# Reshaping an antibody Fv against a MliC family protein

The surface covered by this antibody Fv is a patch of β-strands and neighbouring loops on a MliC family protein from Defluviicoccus vanus. The sequence used here may be only one domain of that protein. All structures and outcomes described here are computational predictions, not experimental measurements.

Target: MIRSTFLCEDGRDLVVTFYTADPVRVVIVAGRRTIELPQALSASGARYSDGVTTFWNKGDQALFEWANGATHCRVRH

Starting Fv: VH: QVQLQESGPGLVAPSQSLSITCTVSGFSLTSYKVNWVRQPPGKGLEWLGMINNNGQTLYNSALKSRLSISKDNSKSQVFLKMNSLHTDDTARYYCARPGSYGRFYWGQGTTVTVSS VL: DIVLTQSPASLSASVGETVTITCRASGNIRNELAWYQQKQGKSPQLLVYYASNLADGVPSRFSGSGSGTQYSLKINSLQPDDFGSYYCQHDYSEYLTFGGGTKLEIK

Computed backbone of the complex, before any changes:
């Protein structure tokens, strides 16, 4: 597994754990919430979604979407 | 070096089937997805479909009934098959692998002409 | 599906001029838009990603801007090497979606 912290334009930090198998998924810690998203299909990037919440990683950037909002994030090195 | 190279039949008759092979090097097909894109002469780019690292596929909905994408991981080859060819299928066919920052590594493309 | 409408379809300009190509999305794509340059007989090459980030090795006379549904590529002080075709592309869906292209020709 791989863990990264993302800094988002809406001011939140996401601690994202990428699981590369068994099954492929992400676990996102956003403040007091923990969100698990399964792998989803996409032509580009690594997309994780449960149909309501999406984390879509492309290089050192990601789009984080939820029911009525979205923010763009960048990995903290 | 990441490289992709397409190989196809050149000339194919209408109603026949098209088979194109994308041979890749510098990366493993078990770790990366591959996309297929075509470009008719003098026209724009059209996405055809993709095969994921685990073998799952996704197709352009307008072409889905005629397309099949498969791969052989051990041979580093991805295959595009298209049935029931029409002259409108004349195009340059590319395979491409996603990279960083929305970048793609593209093959040089192979031209397929559908003509009797 | 969110489609991209690119304009103009063709454009003639002289070396040293500044040109702007636009790309309109039929829905919000949240800056997940790239610009590509394609020379005759070659594969597309990335110029701009995430609407405004210049890809490595791309001259600073290229710039991307926009958000939501409206995006632009600007080329300042055109050089002879800049003539060719330009495509916008989004991947804010399961698919790749390309604009119709802009052919930039020397006047």
């Amino acid at each position: 597994m791989i863990r990264s912290t993302f800094l988002c334009e809406d001011g939140r930090d996401l601690v994202v754990t990428f699981y590369t198998a068994d099954p492929v998924r992400v676990v996102i810690v956003a403040g007091r919430r923990t969100i698990e998203l399964p792998q989803a299909l996409s032509a580009s990037g690594a997309r994780y979604s449960d149909g309501v919440t999406t984390f879509w990683n492309k290089g050192d950037q990601a789009l984080f979407e939820w029911a009525n909002g979205a923010t763009h994030c960048r990995v903290r090195h | 070096q990441v490289q992709l190279q397409e190989s196809g039949p050149g000339l194919v008759a209408p109603s026949q089937s098209l088979s194109i092979t994308c041979t890749v090097s510098g990366f493993s097909l078990t770790s990366y997805k591959v996309n297929w894109v075509r470009q008719p002469p003098g026209k724009g780019l059209e996405w055809l479909g993709m095969i994921n690292n685990n073998g799952q596929t996704l197709y352009n909905s307008a072409l889905k009934s005629r397309l099949s994408i498969s791969k052989d991981n051990s041979k580093s080859q991805v295959f595009l098959k298209m049935n029931s060819l029409h002259t409108d299928d004349t195009a340059r066919y590319y395979c491409a692998r996603p990279g960083s920052y929305g970048r793609f590594y593209w093959g040089q493309g192979t031209t397929v002409t559908v003509s009797s | 599906d969110i489609v991209l409408t690119q304009s103009p379809a063709s454009l003639s300009a002289s070396v040293g001029e500044t040109v702007t190509i636009t790309c309109r999305a039929s829905g919000n794509i949240r800056n997940e838009l790239a610009w590509y340059q394609q020379k005759q007989g070659k594969s597309p090459q990335l110029l701009v990603y995430y609407a405004s980030n210049l890809a490595d090795g791309v001259p600073s006379r290229f710039s991307g801007s926009g958000s939501g549904t409206q995006y632009s590529l600007k080329i300042n002080s055109l050089q002879p090497d800049d003539f060719g075709s330009y495509y916008c592309q989004h991947d804010y869906s399961e698919y790749l979606t390309f604009g119709g292209g802009t052919k930039l020709e020397i006047k």

The target's strands contribute residues such as W56, K58, Q61, E65 and H72, while its loops supply V24, Q39, L41 through G45, G59 and D60. Numbering runs sequentially along each chain and follows no antibody scheme.

Each candidate is compared with the template, the best design so far. The first template is the starting Fv, which the model cannot place reliably on the target.

## Candidate 1: heavy-chain K33S and light-chain E94F

A lysine in CDR-H1 becomes serine, and a glutamate in CDR-L3 becomes phenylalanine. Neither original residue has contacts that can be assigned. The pair ranks worse and is dropped. Placement stays uncertain, so no structural explanation is available.

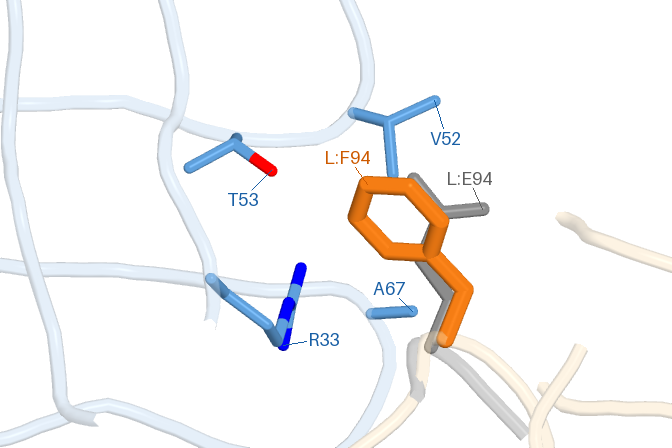
Light-chain E94F, with the old binder laid onto the new pose, shows the old side chain in gray, the new one in orange and target R33, V52, T53 and A67 in blue. The close-ups each come from a single predicted structure, whose polar contacts are dashed; the text goes by what most predictions agree on, which may be fewer bonds.

## Candidate 2: heavy-chain Y101F

This replacement removes the hydroxyl from a CDR-H3 tyrosine whose partners are unknown. It is predicted to be deleterious, and the template stands. Again, there are no trustworthy contacts to interpret.

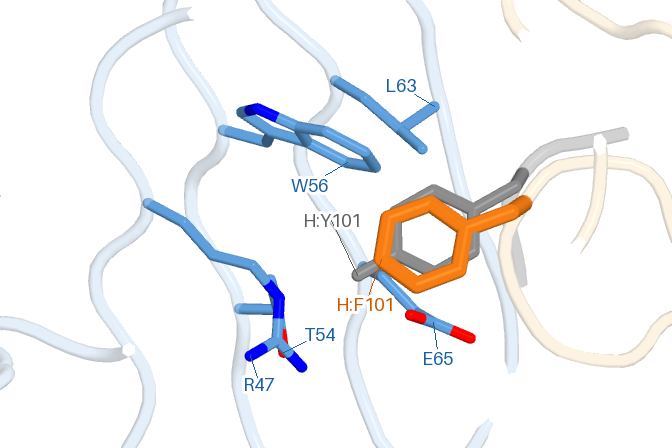
Heavy-chain Y101F appears with target R47, W56, L63 and E65, the old binder laid onto the new pose.

## Candidate 3: light-chain N53T

A CDR-L2 asparagine, also without defined partners, becomes a β-branched threonine. By the model, this candidate is less likely to bind, and it is set aside. Its orientation is unresolved, leaving the cause unknown.

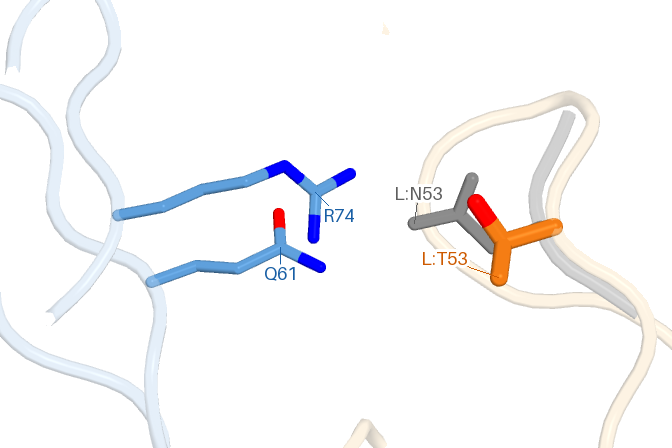
Light-chain N53T is shown with target Q61 and R74.

## Candidate 4: light-chain Y50L

Leucine replaces a CDR-L2 tyrosine that has no assignable contacts. The candidate ranks better and becomes the template. The Fv now takes a credible position, with light-chain L50 resting against target H72. A compact aliphatic side chain may fit beside this histidine where the larger tyrosine does not.

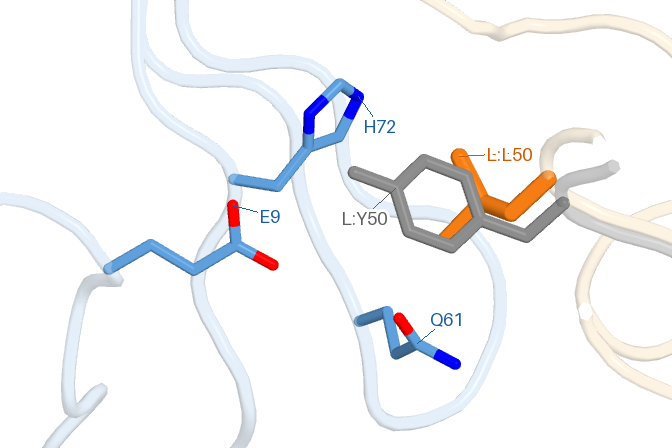
Light-chain Y50L is shown with target E9, Q61 and H72.

## Candidate 5: heavy-chain S100D and light-chain D91R

Heavy-chain S100 in CDR-H3 only grazes target G59. Light-chain D91 in CDR-L3 lies against target S44, hydrogen-bonds to it and forms a salt bridge with target K58.

Together, the replacements are predicted to be very harmful and are rejected. The model no longer settles on a placement. Arginine facing target K58 would plausibly turn attraction into repulsion, though the heavy-chain change may also contribute.

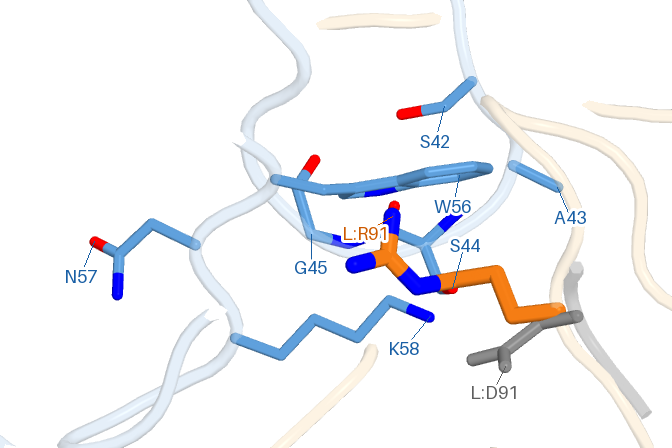
Light-chain D91R is laid onto the earlier pose near target S44, W56 and K58.

## Candidate 6: heavy-chain Y101K

In the template, this CDR-H3 tyrosine lies against target K58 and Q61. With lysine there, the design ranks far worse and is discarded. Its position on the target becomes uncertain. A likely reason is that a broad ring gives way to a flexible positive side chain next to another lysine.

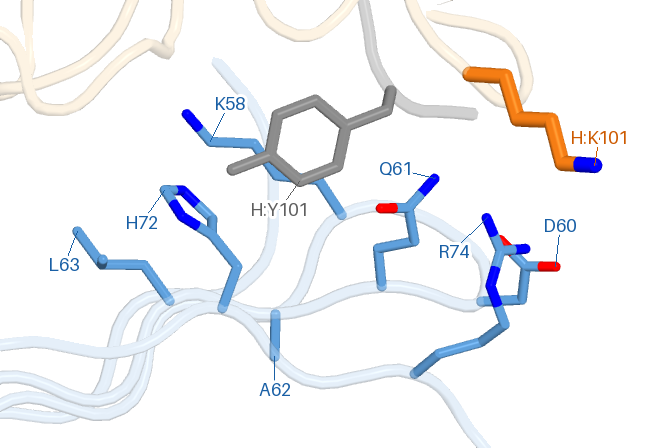
Heavy-chain Y101K is laid onto the earlier pose near target K58, D60 and Q61.

## Candidate 7: light-chain D91T and S93D

Both replacements fall in CDR-L3, where D91 engages target S44 and K58, and S93 brushes target W56. The model finds this candidate much less likely to bind, so the template stays. No dependable pose emerges. Threonine cannot make the salt bridge, and an aspartate two positions along apparently does not compensate, although the two effects are not separated.

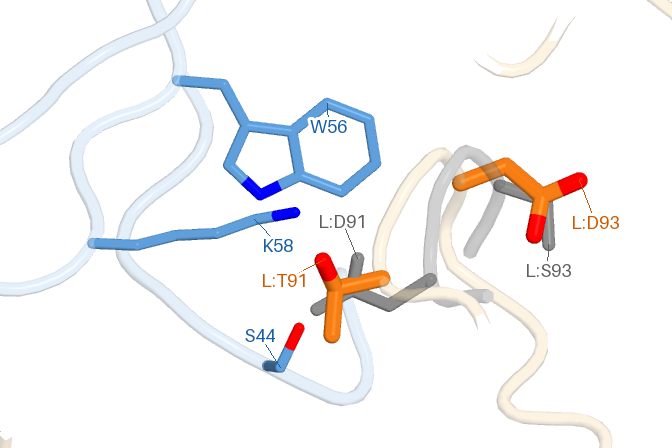
Light-chain D91T and S93D are laid onto the earlier pose with target S44, W56 and K58.

## Candidate 8: light-chain E32G and L96F

Light-chain E32 in CDR-L1 forms a salt bridge with target K58 and a hydrogen bond with target H72. Light-chain L96 in CDR-L3 touches target A43.

The pair is predicted to destabilize the complex greatly and is not kept. The new contacts cannot be resolved. Glycine removes the carboxylate, while phenylalanine may crowd the target loop, and either could explain the loss.

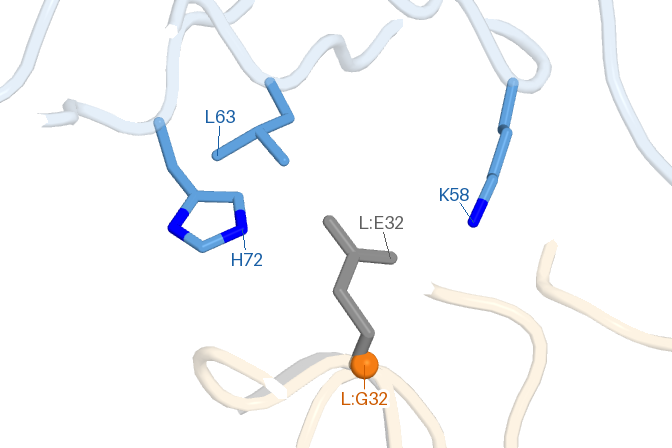
Light-chain E32G is laid onto the earlier pose with target K58, L63 and H72.

## Candidate 9: heavy-chain M50K and light-chain R30S

Heavy-chain M50 in CDR-H2 contacts target L41 and A43. Light-chain R30 in CDR-L1 forms a salt bridge with target E65, leans on A70 and has a backbone hydrogen bond with H72.

This combination is predicted to be strongly deleterious and is dropped. The Fv loses its defined placement, perhaps because lysine brings charge into a nonpolar contact, because serine gives up the salt bridge, or both.

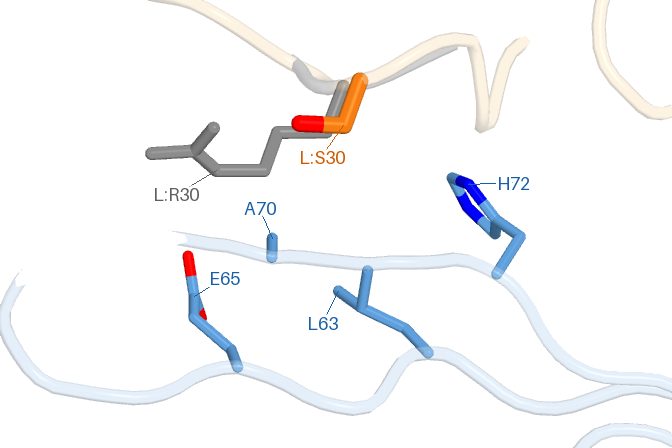
Light-chain R30S is laid onto the earlier pose with target L63, E65, A70 and H72.

## Candidate 10: heavy-chain F104L and light-chain D91L

Leucine replaces both heavy-chain F104, a CDR-H3 residue in marginal contact with target S44, and light-chain D91, the partner of target S44 and K58. The result ranks far worse, leaving the template unchanged.

The model cannot orient this Fv with confidence. Arginine, threonine and leucine at light-chain 91 all accompany large losses, which suggests that the aspartate matters, though each comes with a second replacement.

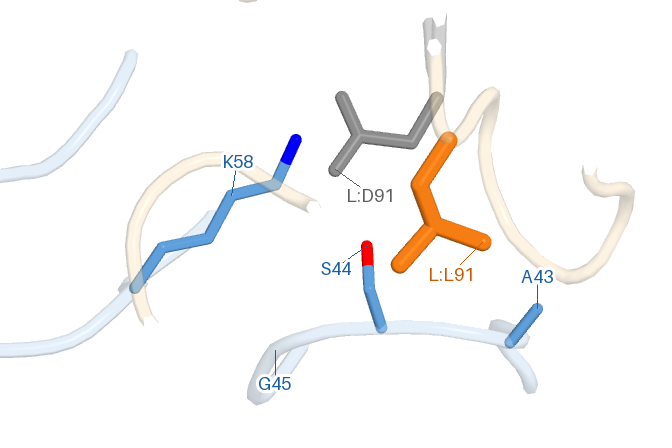
Light-chain D91L is laid onto the earlier pose with target A43, S44, G45 and K58.

## Candidate 11: heavy-chain K33E and G102E

Heavy-chain K33 in CDR-H1 hydrogen-bonds to target S42 and to the backbone of S42 and G45, and touches A43. Heavy-chain G102 in CDR-H3 has no consistent partner. The two glutamates together are predicted to be beneficial, and both enter the template.

Heavy-chain E33 sits against target A43 and S44 and bonds to the G45 backbone. Heavy-chain N53 and N54 gain hydrogen bonds to target Q39, and heavy-chain G99 bonds backbone to backbone with target G59. Heavy-chain W47 and N52 lose contact with target A43 and L41, respectively.

The new hydrogen bonds may outweigh these losses. Heavy-chain E102 lies near the similarly charged target D60, a reminder that a favorable pair need not consist of two favorable replacements.

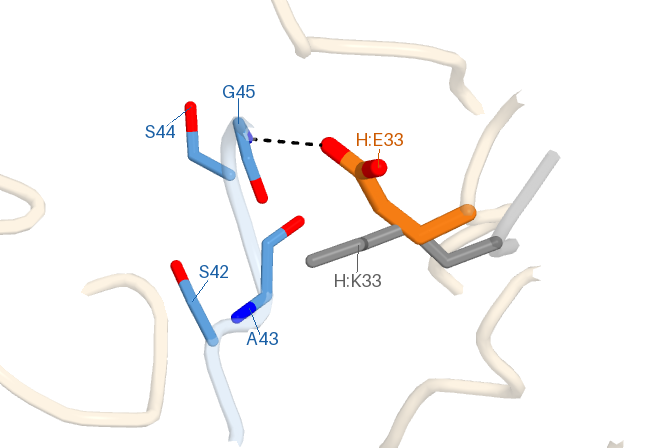
Heavy-chain K33E is shown with target S42, A43, S44 and G45.

## Candidate 12: light-chain L50H

Histidine replaces the CDR-L2 leucine that rests against target H72. Binding becomes far less likely, by the model, and leucine is retained. As with the original tyrosine, no reliable pose is found. The site seems to prefer a branched, nonpolar side chain to a flat ring bearing polar atoms.

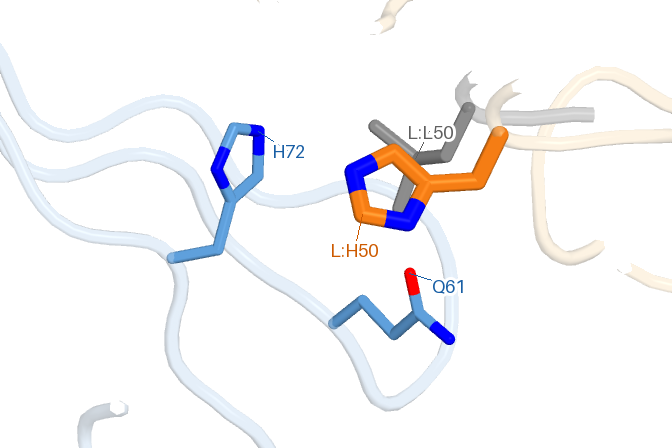
Light-chain L50H is shown with target Q61 and H72.

## Candidate 13: heavy-chain Y101K and E102D

In CDR-H3, Y101 contacts target K58 and Q61, while E102 sits close to target D60. The candidate ranks worse and is not carried forward.

Heavy-chain K101 only skims target D60, and heavy-chain D102 just reaches target K58. The bond between heavy-chain G99 and target G59 disappears, as does the contact of heavy-chain E33 with target S44. Losing the ring probably costs more than any relief of repulsion returns, consistent with candidate 6.

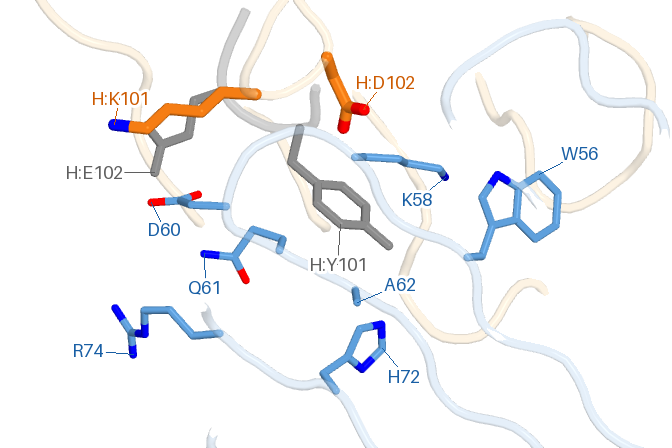
Heavy-chain Y101K and E102D are shown with target K58, D60 and Q61.

## Candidate 14: heavy-chain N54Y

A CDR-H2 asparagine that hydrogen-bonds to target Q39 becomes tyrosine. The replacement is predicted to stabilize the complex and joins the template.

The ring lies against target V24 and Q39. Heavy-chain Q56 gains a hydrogen bond to Q39 as heavy-chain N53 loses its own. Target A43 regains heavy-chain W47 but loses heavy-chain E33, and light-chain E94 parts from target L41. The benefit plausibly comes from covering nonpolar surface while Q39 keeps a polar partner.

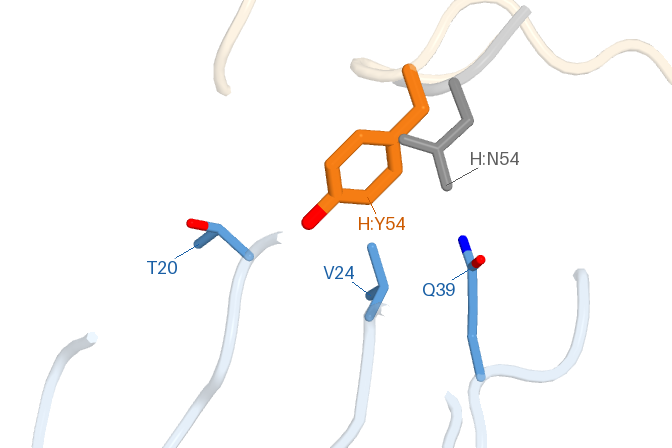
Heavy-chain N54Y is shown with target T20, V24 and Q39.

## Candidate 15: heavy-chain E33K

This restores the starting lysine in CDR-H1, where glutamate touches target S44 and bonds to the G45 backbone. The reversal is predicted to be harmful, so glutamate stays.

Lysine bonds to the backbone of target S42 and G45 and contacts A43. Light-chain R30 gains contact with target L63 and a backbone hydrogen bond with H72, but heavy-chain G99 loses its bond to target G59. This single replacement isolates a preference for glutamate. The local contacts do not explain it, so the effect may act through the positioning of CDR-H3.

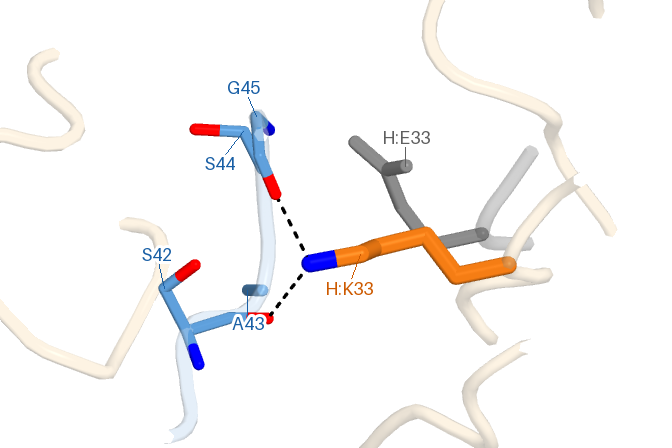
Heavy-chain E33K is shown with target S42, A43, S44 and G45.

## Candidate 16: light-chain E32L

Leucine replaces the CDR-L1 glutamate that pairs with target K58 and hydrogen-bonds to H72. The design ranks far worse and is rejected.

Leucine still touches target H72 but makes neither polar interaction. In the heavy chain, G99 loses its bond to target G59, Y101 leaves target K58, and E102 is no longer near target D60. Light-chain R30 and D91 gain backbone hydrogen bonds with target H72 and K58, respectively, and R30 reaches target L63. These gains apparently cannot replace the carboxylate, which may also hold K58 in place for CDR-H3.

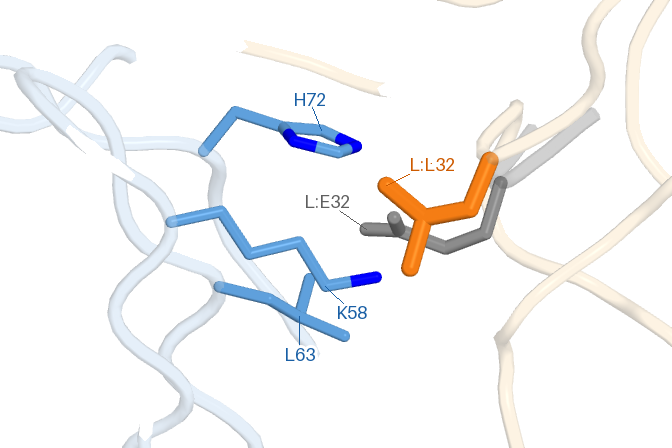
Light-chain E32L is shown with target K58, L63 and H72.

## The final design: light-chain Y50L with heavy-chain K33E, N54Y and G102E

Candidate 14 is the best design overall. It ranks far better than the starting Fv, and the model has moderate confidence in its interface.

Final Fv: VH: QVQLQESGPGLVAPSQSLSITCTVSGFSLTSYEVNWVRQPPGKGLEWLGMINNYGQTLYNSALKSRLSISKDNSKSQVFLKMNSLHTDDTARYYCARPGSYERFYWGQGTTVTVSS VL: DIVLTQSPASLSASVGETVTITCRASGNIRNELAWYQQKQGKSPQLLVYLASNLADGVPSRFSGSGSGTQYSLKINSLQPDDFGSYYCQHDYSEYLTFGGGTKLEIK

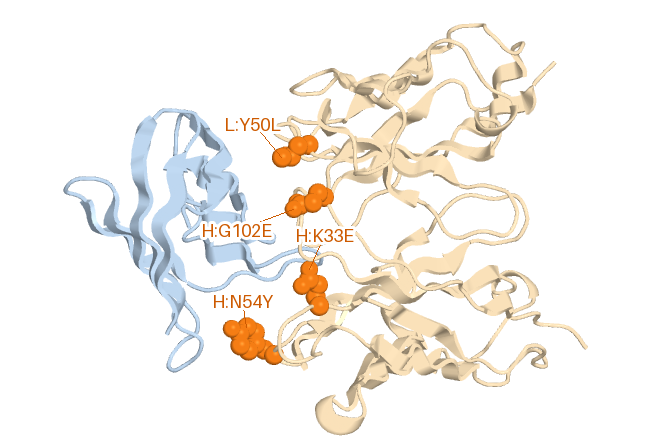
The whole final complex shows the target in pale blue and the binder in pale orange, with side chains that differ from the start as orange spheres.

## What this target wants from a binder

The predictions favor acidic side chains at light-chain 32 and 91, around target K58, with the more direct evidence at position 32. Nearby, they favor tyrosine at heavy-chain 101, against target K58 and Q61, and leucine at light-chain 50, against target H72. Light-chain R30 and Y92 engage target E65, though neither is tested alone.

Along the target loops, the model prefers glutamate to lysine at heavy-chain 33 and tyrosine to asparagine at heavy-chain 54. Heavy-chain W47 and M50 and light-chain L96 give target A43 nonpolar surroundings that seem worth preserving. The value of heavy-chain E102 remains unresolved.

The predictions argue against removing the carboxylates around target K58, putting lysine at heavy-chain 101, or placing tyrosine or histidine at light-chain 50.